How does a binder grip a surface that is greasy and acidic at once? On this target, a DUF6457 domain-containing protein from Micrococcales, a helix presents aromatic and aliphatic side chains beside aspartates, with a loop at either end. A binder has to cover the nonpolar patches without stripping water from carboxylates that it cannot pair.

The target sequence: MSNQHLPPDALDDWLAGVSDLYGLDGVTTAETTVVLDVARDVSRGVARPAAPLTTYLLGLAVGQAVAAGEDVGAATARLAREVTDLALARPEAGASDPGTPDGERP

The starting design, an 88-residue minibinder: SEREELERSLRYARMLMRLFQLGLARIAQRLVAAAEAREAAERRGDEEGRRRAEELDAKLRRLRVEREAKLRRYREYARRLEEALARQ

This is the structural model for those sequences.
Amino acid sequence: MSNQHLPPDALDDWLAGVSDLYGLDGVTTAETTVVLDVARDVSRGVARPAAPLTTYLLGLAVGQAVAAGEDVGAATARLAREVTDLALARPEAGASDPGTPDGERP
Amino acid sequence: SEREELERSLRYARMLMRLFQLGLARIAQRLVAAAEAREAAERRGDEEGRRRAEELDAKLRRLRVEREAKLRRYREYARRLEEALARQ
């Protein structure tokens, strides 16, 4: 008999069941990790409520890409990177570029 | 308390049982649709369509086996939790 007090894979089982309910093929651990990373990065780079809303939009965009023939994992990784790059872009990324005079080039 | 923890676990187990039962009903619907798609592709000579429908059918049958096993495990888990609560 298992001695666990709670199901050890509760999140994965929940996601599997929801996927079945919607007639989807389910999600891999890699895809789940990518989506959670998007949520973290958007929460930090934009705002906490943006995270669930952005991941919802990501799902819609992935669905469109898959309908056009793209692999679901590839679409998820590509579209997640696009939004993460925006969420983590720093306003001063180019302000201190090497082409301006500074203390490094006397 | 232990009783409160067992009650929460039982609610979760029953929730997952119901969810997997609904999901298996959806998988059955998708298997019917895949069979219909295969037959339609055969009638029109669409070899690629037939192959895609056969691949989907095989995938859904594997998924069904996996989900039936998960449902069975949650049924047993719920039964064990019910027995534990009856001893409280």

All structures and outcomes here are computed predictions, not measurements. At the start, the binder's first helix lies against target W14, G17, V18 and L21, while basic side chains from both of its helices meet target D13, D20 and D25. Each trial edits the best design so far, and target residues are labelled as such.

## Trial 1: A53V/R67Y

A53V/R67Y is predicted to impair binding severely, and the complex cannot be modelled reliably. A53 has no consistent contact with the target, whereas R67, in the second helix, lies against target A16 and forms a salt bridge with target D20. Tyrosine cannot supply that charge, which makes R67Y the likelier cause.

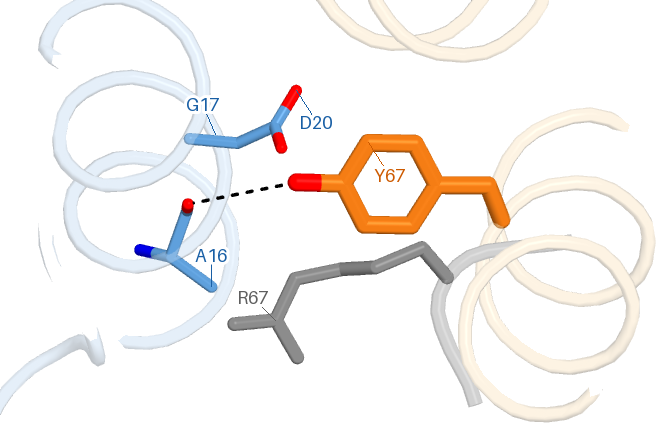
R67Y near target A16, G17 and D20, with the old side chain gray, the new one orange and target residues blue. Throughout, dashed lines are the polar contacts of just the one model drawn; some don't hold up in repeat predictions, and the text doesn't count them.

## Trial 2: M15A/F20L

The M15A/F20L variant is expected to associate less readily than the starting design. In the first helix, M15 rests on target W14, and F20 covers target D13, A16 and G17. Both smaller replacements only graze the surface, and R30 loses its hydrogen bond to the backbone of target G23. Glycine leaves a helix face open, which plausibly suits a broad ring.

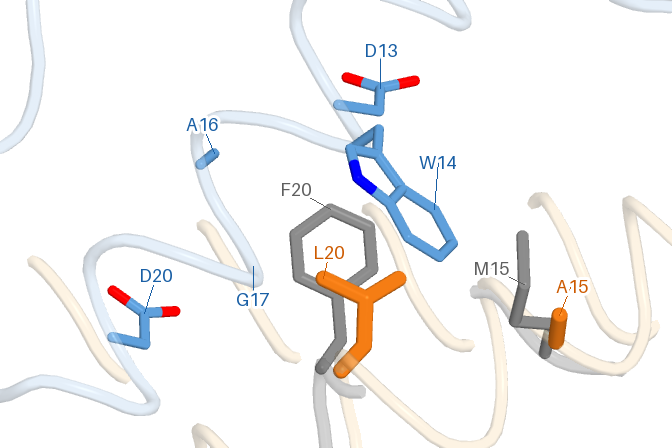
F20L and M15A near target D13, W14, A16, G17 and D20.

## Trial 3: Y12I/G23F/K70N

On this prediction, Y12I/G23F/K70N would make binding much weaker, and no dependable complex emerges. The edits remove Y12's hydrogen bond to the backbone of target A10, put a ring where binder G23 skims target D20 and L21, and take away K70's salt bridge with target D13. Any of these could be responsible.

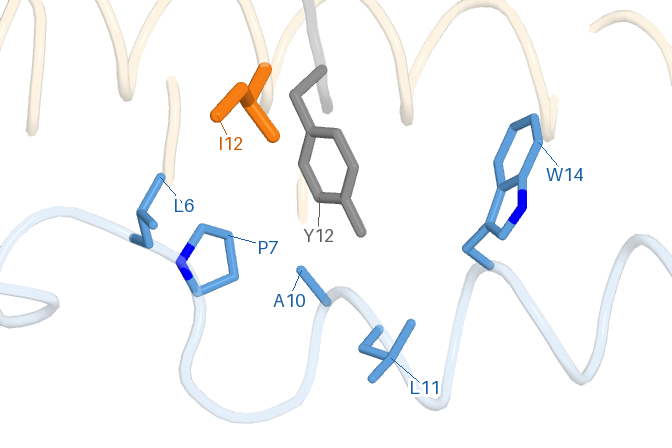
Y12I near target L6, P7, A10 and W14.

## Trial 4: R8K/Y12F/Y77W

Between R8K/Y12F/Y77W and the starting design, the predicted advantage goes to the variant. F12 gives up the hydroxyl's hydrogen bond but touches target L6 as well as A10, a nonpolar setting that should suit a plain ring. W77 stays on target P7 without tyrosine's bond to the backbone of target H5, a residue K8 now brushes. R30 also loses its backbone bond, so the gain may come from nonpolar fit. All three edits are carried forward.

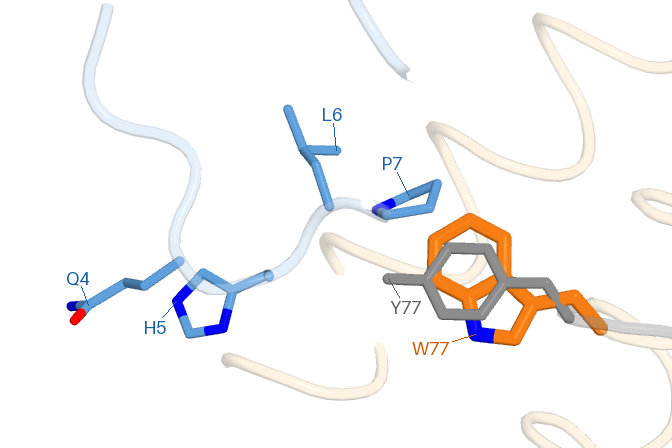
Y77W near target Q4, H5, L6 and P7.

## Trial 5: L16N/G23R

L16N/G23R sharply impairs predicted binding and leaves the binder's placement uncertain. L16 lies against target D13 and W14, and asparagine offers that indole a polar amide in place of hydrocarbon. Binder G23 sits close to the target helix, so arginine may be too large there, even with a carboxylate nearby.

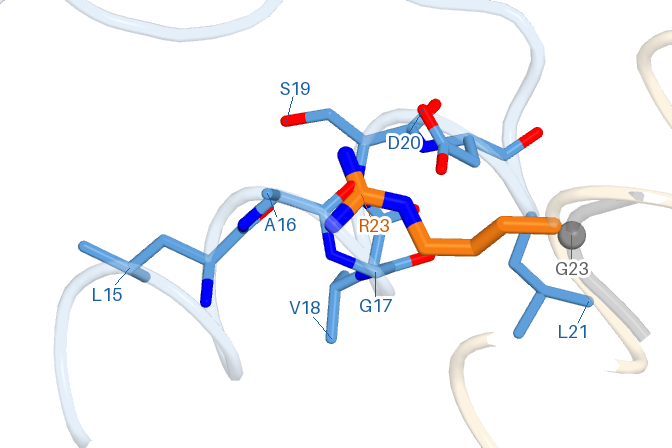
G23R laid onto the earlier design's pose, near target G17, V18, D20 and L21.

## Trial 6: L19Q/I27F/Y74E

With L19Q/I27F/Y74E, the binder is expected to associate far less readily, and its pose shifts. L19 spans target W14, G17, V18 and L21, but glutamine keeps only G17 and L21. Y74 touches target P7 and donates a hydrogen bond to target D13, whereas glutamate sets a like charge beside that aspartate. F27 merely grazes target D25. Lost packing and repulsion probably both contribute.

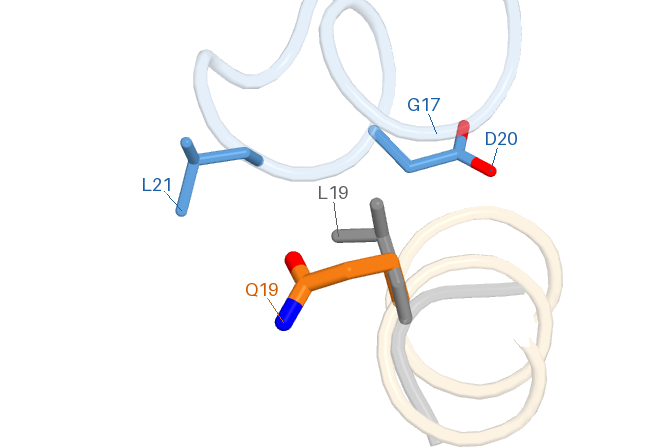
L19Q near target G17, D20 and L21, with the old binder laid onto the new pose.

## Trial 7: F12Y/R67Y

On this prediction, F12Y/R67Y would weaken binding greatly. The restored Y12 leaves target A10 and lies against target M1, L6 and W14. Y67 still touches target D20, but the salt bridge is gone, and L19 loses target V18 and L21. Since the starting design accommodates Y12, suspicion again falls on R67Y.

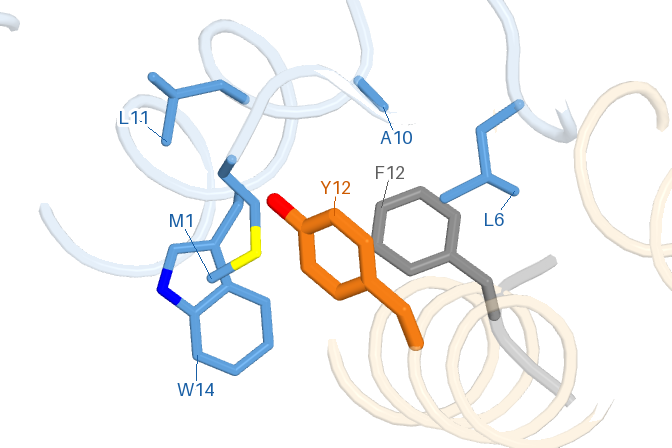
F12Y near target M1, L6, A10 and W14.

## Trial 8: L16M/L63W

Set against the best design so far, L16M/L63W has the advantage in predicted binding. M16 keeps leucine's contacts with target D13 and W14, and its flexible thioether may fit the indole better. Position 63, in the second helix, trades a light touch on target D20 for one on target D25. I27 gains contact with target D20 and R30 recovers its backbone bond, although F20 and R67 leave target A16. Both edits are kept, and neither can be credited alone.

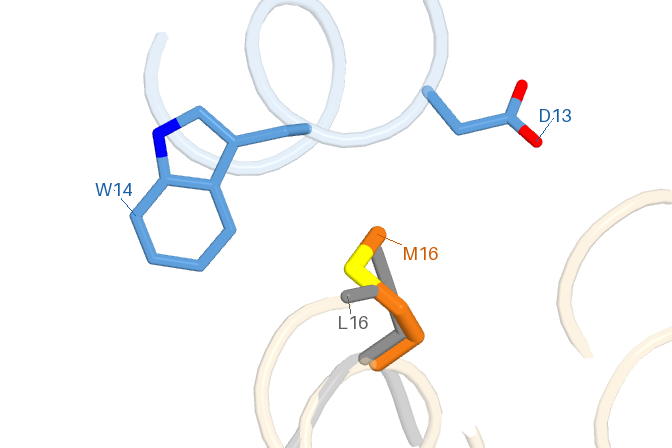
L16M beside target D13 and W14.

## Trial 9: M15I/L56E

M15I/L56E improves predicted binding. Yet I15 has less contact with target W14 than methionine had, and E56 brings a negative charge near target D25, where leucine made no lasting contact. Neither change explains the gain. R30's salt bridge with target D25 does reappear, which may help, while I27 loses target D20. Both edits are carried forward.

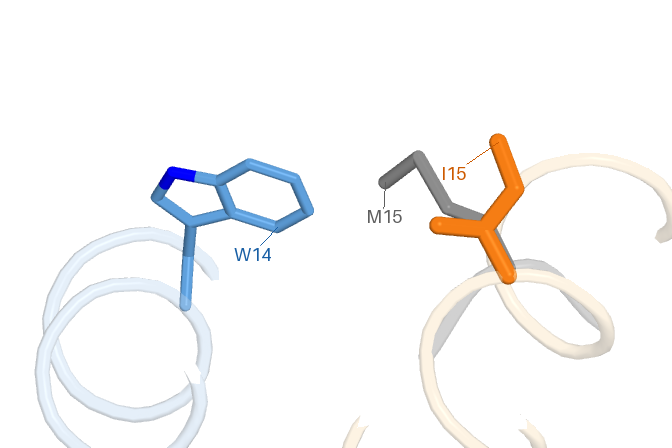
M15I beside target W14.

## Trial 10: M16F/L19K/R30N

The M16F/L19K/R30N variant is expected to associate far less readily, with no reliable arrangement of the chains. Phenylalanine stiffens a contact with target W14, and lysine puts a charge where L19 fills the nonpolar centre. Asparagine lacks the length and charge with which R30, in the first helix, engages target G23 and D25.

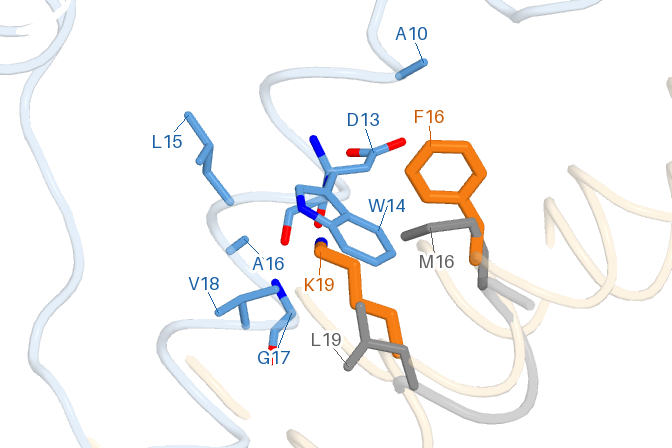
L19K and M16F laid onto the earlier design's pose, near target D13, W14, G17 and V18.

## Trial 11: F12L/R30A/K70E

On this prediction, F12L/R30A/K70E would make binding much weaker, again without a trustworthy complex. Leucine replaces the ring that now covers target L6, P7 and A10. Alanine deletes R30's polar contacts, and glutamate reverses the charge facing target D13. Removing salt bridges at both ends of an acidic site is plausibly costly.

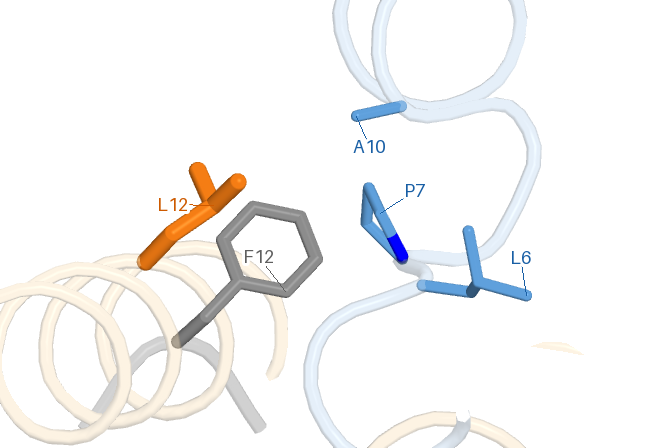
F12L near target L6, P7 and A10.

## Trial 12: I15L/R67M/K70R

Comparing I15L/R67M/K70R with the best design so far, the prediction strongly favors the existing design. L15 sits more fully on target W14, and R70 keeps the salt bridge with target D13 while reaching target A16. M67 touches target G17 and D20 but cannot pair with the carboxylate. Some outlying contacts also go, including F12's with target P7. As with tyrosine, packing at position 67 seems a poor substitute for charge.

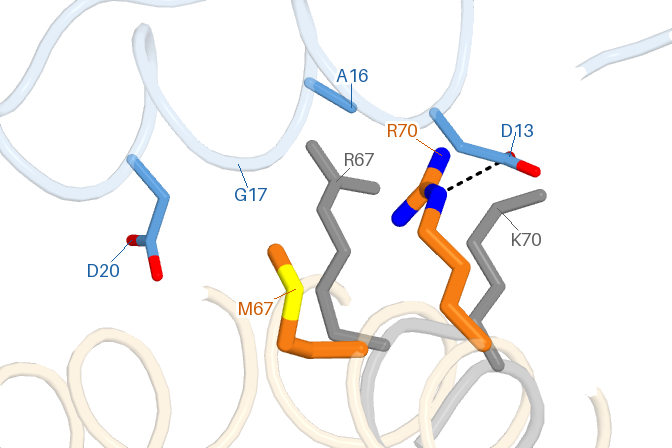
R67M and K70R near target D13, A16, G17 and D20.

## Trial 13: E5H/R30K

E5H/R30K is predicted to impair binding severely. Where E5 skims target Q4 and H5, the new histidine hydrogen-bonds to target H5, though K8 loses its contact there. K30 keeps the bond to the backbone of target G23 but loses the packing against it and the salt bridge with target D25. Arginine's broad guanidinium can serve several partners at once, so charge alone may be insufficient.

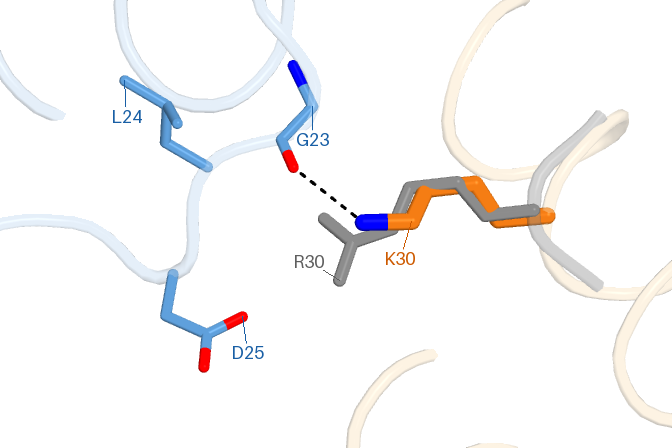
R30K near target G23, L24 and D25.

## Trial 14: E5R/L19M/R30E

The E5R/L19M/R30E variant is expected to associate much less readily. R5 settles against target H5, and M19 keeps leucine's partners except target V18. E30 hardly reaches target G23 and can neither donate the backbone bond nor pair with target D25, while R26 leaves target D20. The charge reversal looks the most damaging, though it is not tested alone.

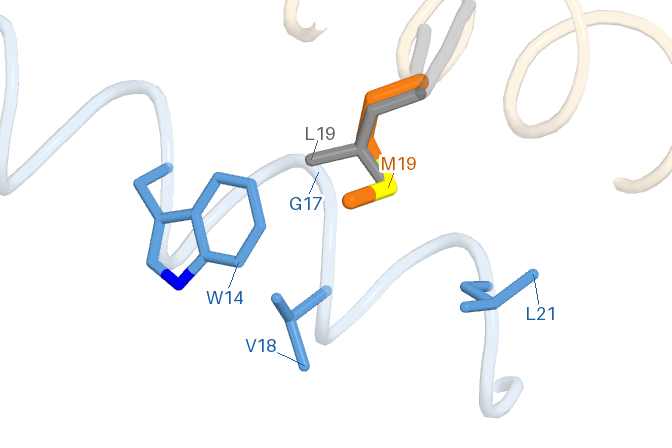
L19M near target W14, G17, V18 and L21.

## Trial 15: F20Y/R67Y

On this prediction, F20Y/R67Y would weaken binding greatly, leaving no credible model of the complex. A hydroxyl is added to the ring lying on target D13 and G17, and target D20 again loses its salt bridge. Because R67Y has accompanied large losses before, this says little about Y20 itself.

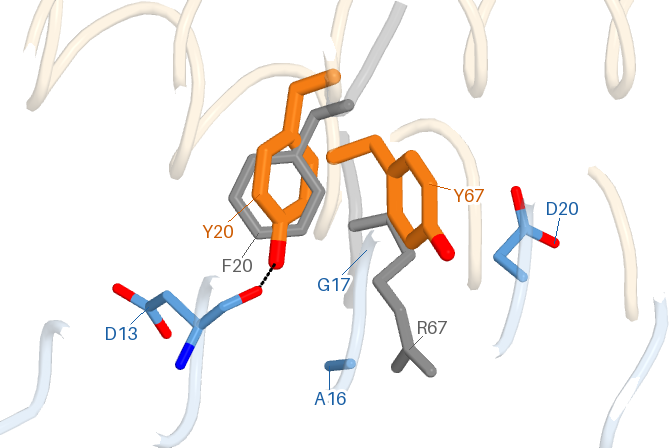
F20Y and R67Y near target D13, A16, G17 and D20.

## Trial 16: E5H/F12I/R30F

Between E5H/F12I/R30F and the best design so far, the existing design has a large predicted advantage. The pose shifts, and binder H5 meets target Q4. I12 holds target L6 but not P7 or A10, while F30 rests on target G23 without arginine's hydrogen bond or salt bridge. Both loops thus lose contacts, which probably loosens the binder at each end of the site.

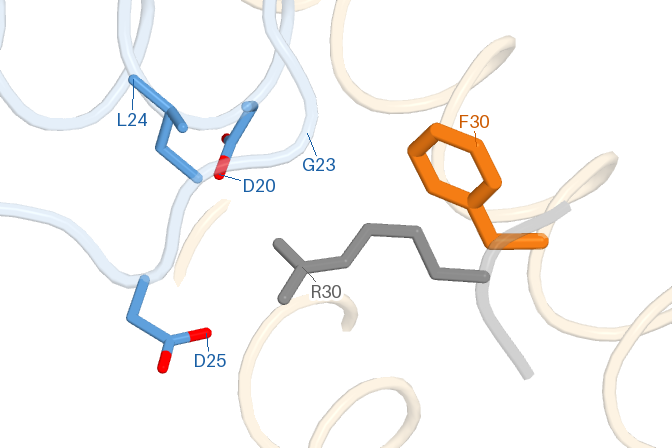
R30F near target D20, G23, L24 and D25.

## Trial 17: K8R/L22I/K59R

K8R/L22I/K59R greatly impairs predicted binding. K8 now rests on target H5 and K59 pairs with target D25, but neither arginine keeps a regular contact. I22 only skims target L21, against which leucine sat, and R26 leaves target D20. Even conservative swaps change reach and branching, and these losses may add up.

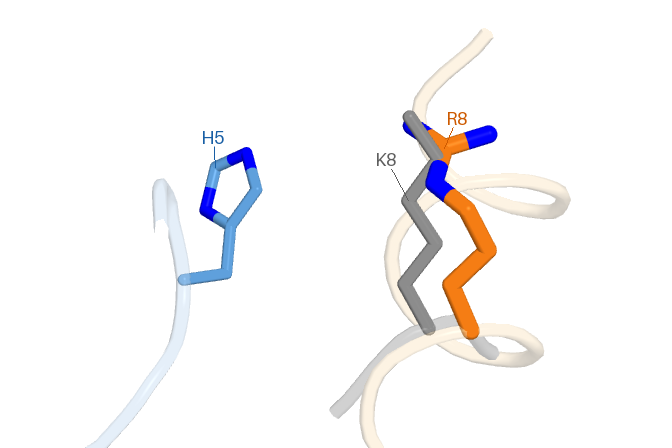
K8R near target H5.

## Trial 18: F20Y/L22F/G23N

With F20Y/L22F/G23N, association is expected to be far less favorable. Y20 and N23 gain hydrogen bonds to the backbones of target D13 and G17 respectively, and F22 stays on target L21. However, F12 loses target P7, L19 loses target V18, and R26 loses target D20. The larger side chains may prop the helices apart at a cost the new bonds cannot repay.

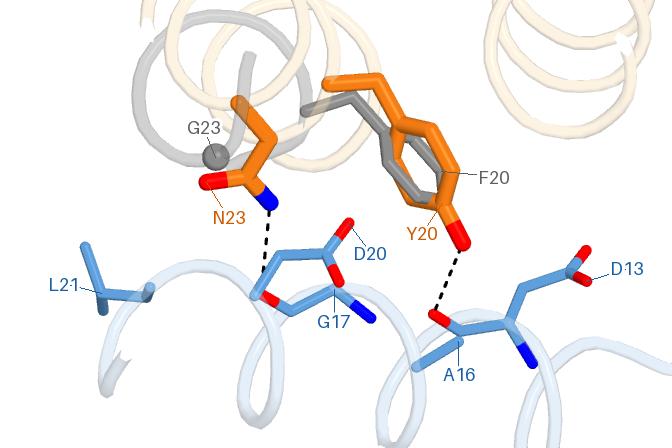
F20Y and G23N near target D13, A16, G17, D20 and L21.

## The best design overall

The best design comes from trial 9 and carries R8K/Y12F/M15I/L16M/L56E/L63W/Y77W. Its interface is modelled with confidence, and its predicted binding is far better than that of the starting design.

Its sequence: SEREELEKSLRFARIMMRLFQLGLARIAQRLVAAAEAREAAERRGDEEGRRRAEEEDAKLRRWRVEREAKLRRYREWARRLEEALARQ

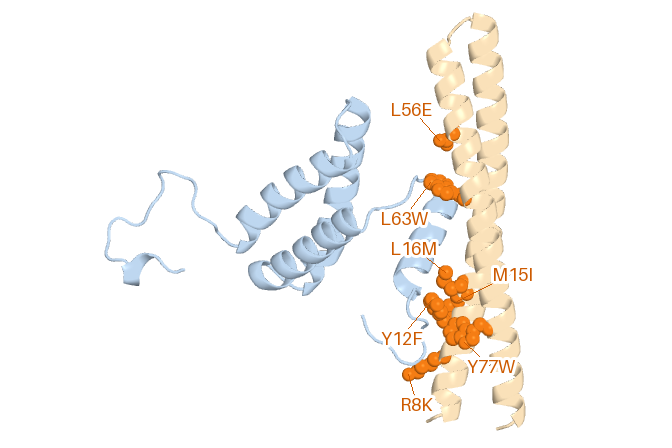
The final complex, with the target pale blue, the binder pale orange and side chains that differ from the start as orange spheres.

## What this target wants

Since every trial combines edits, preferences at single positions are inferences. The predictions favor a nonpolar centre on the first helix: M16 on target W14, L19 across target W14, G17, V18 and L21, F20 over target G17, and L22 on target L21. Toward the target's N-terminal loop they favor rings, with F12 on target L6, P7 and A10, and Y74 and W77 on target P7.

Around that centre, they favor cations that reach the aspartates: K70 for target D13, R67 for target D20, and R30 and K59 for target D25. R26 and R30 also bond to the target backbone, and every variant replacing R30 or R67 is predicted to bind far more weakly.

The predictions argue against polar side chains at binder positions 16 and 19, acids facing target D13, aliphatic replacements for F12 or F20, and added bulk at binder G23. They also give no support to gaining hydrogen bonds at the expense of close nonpolar fit.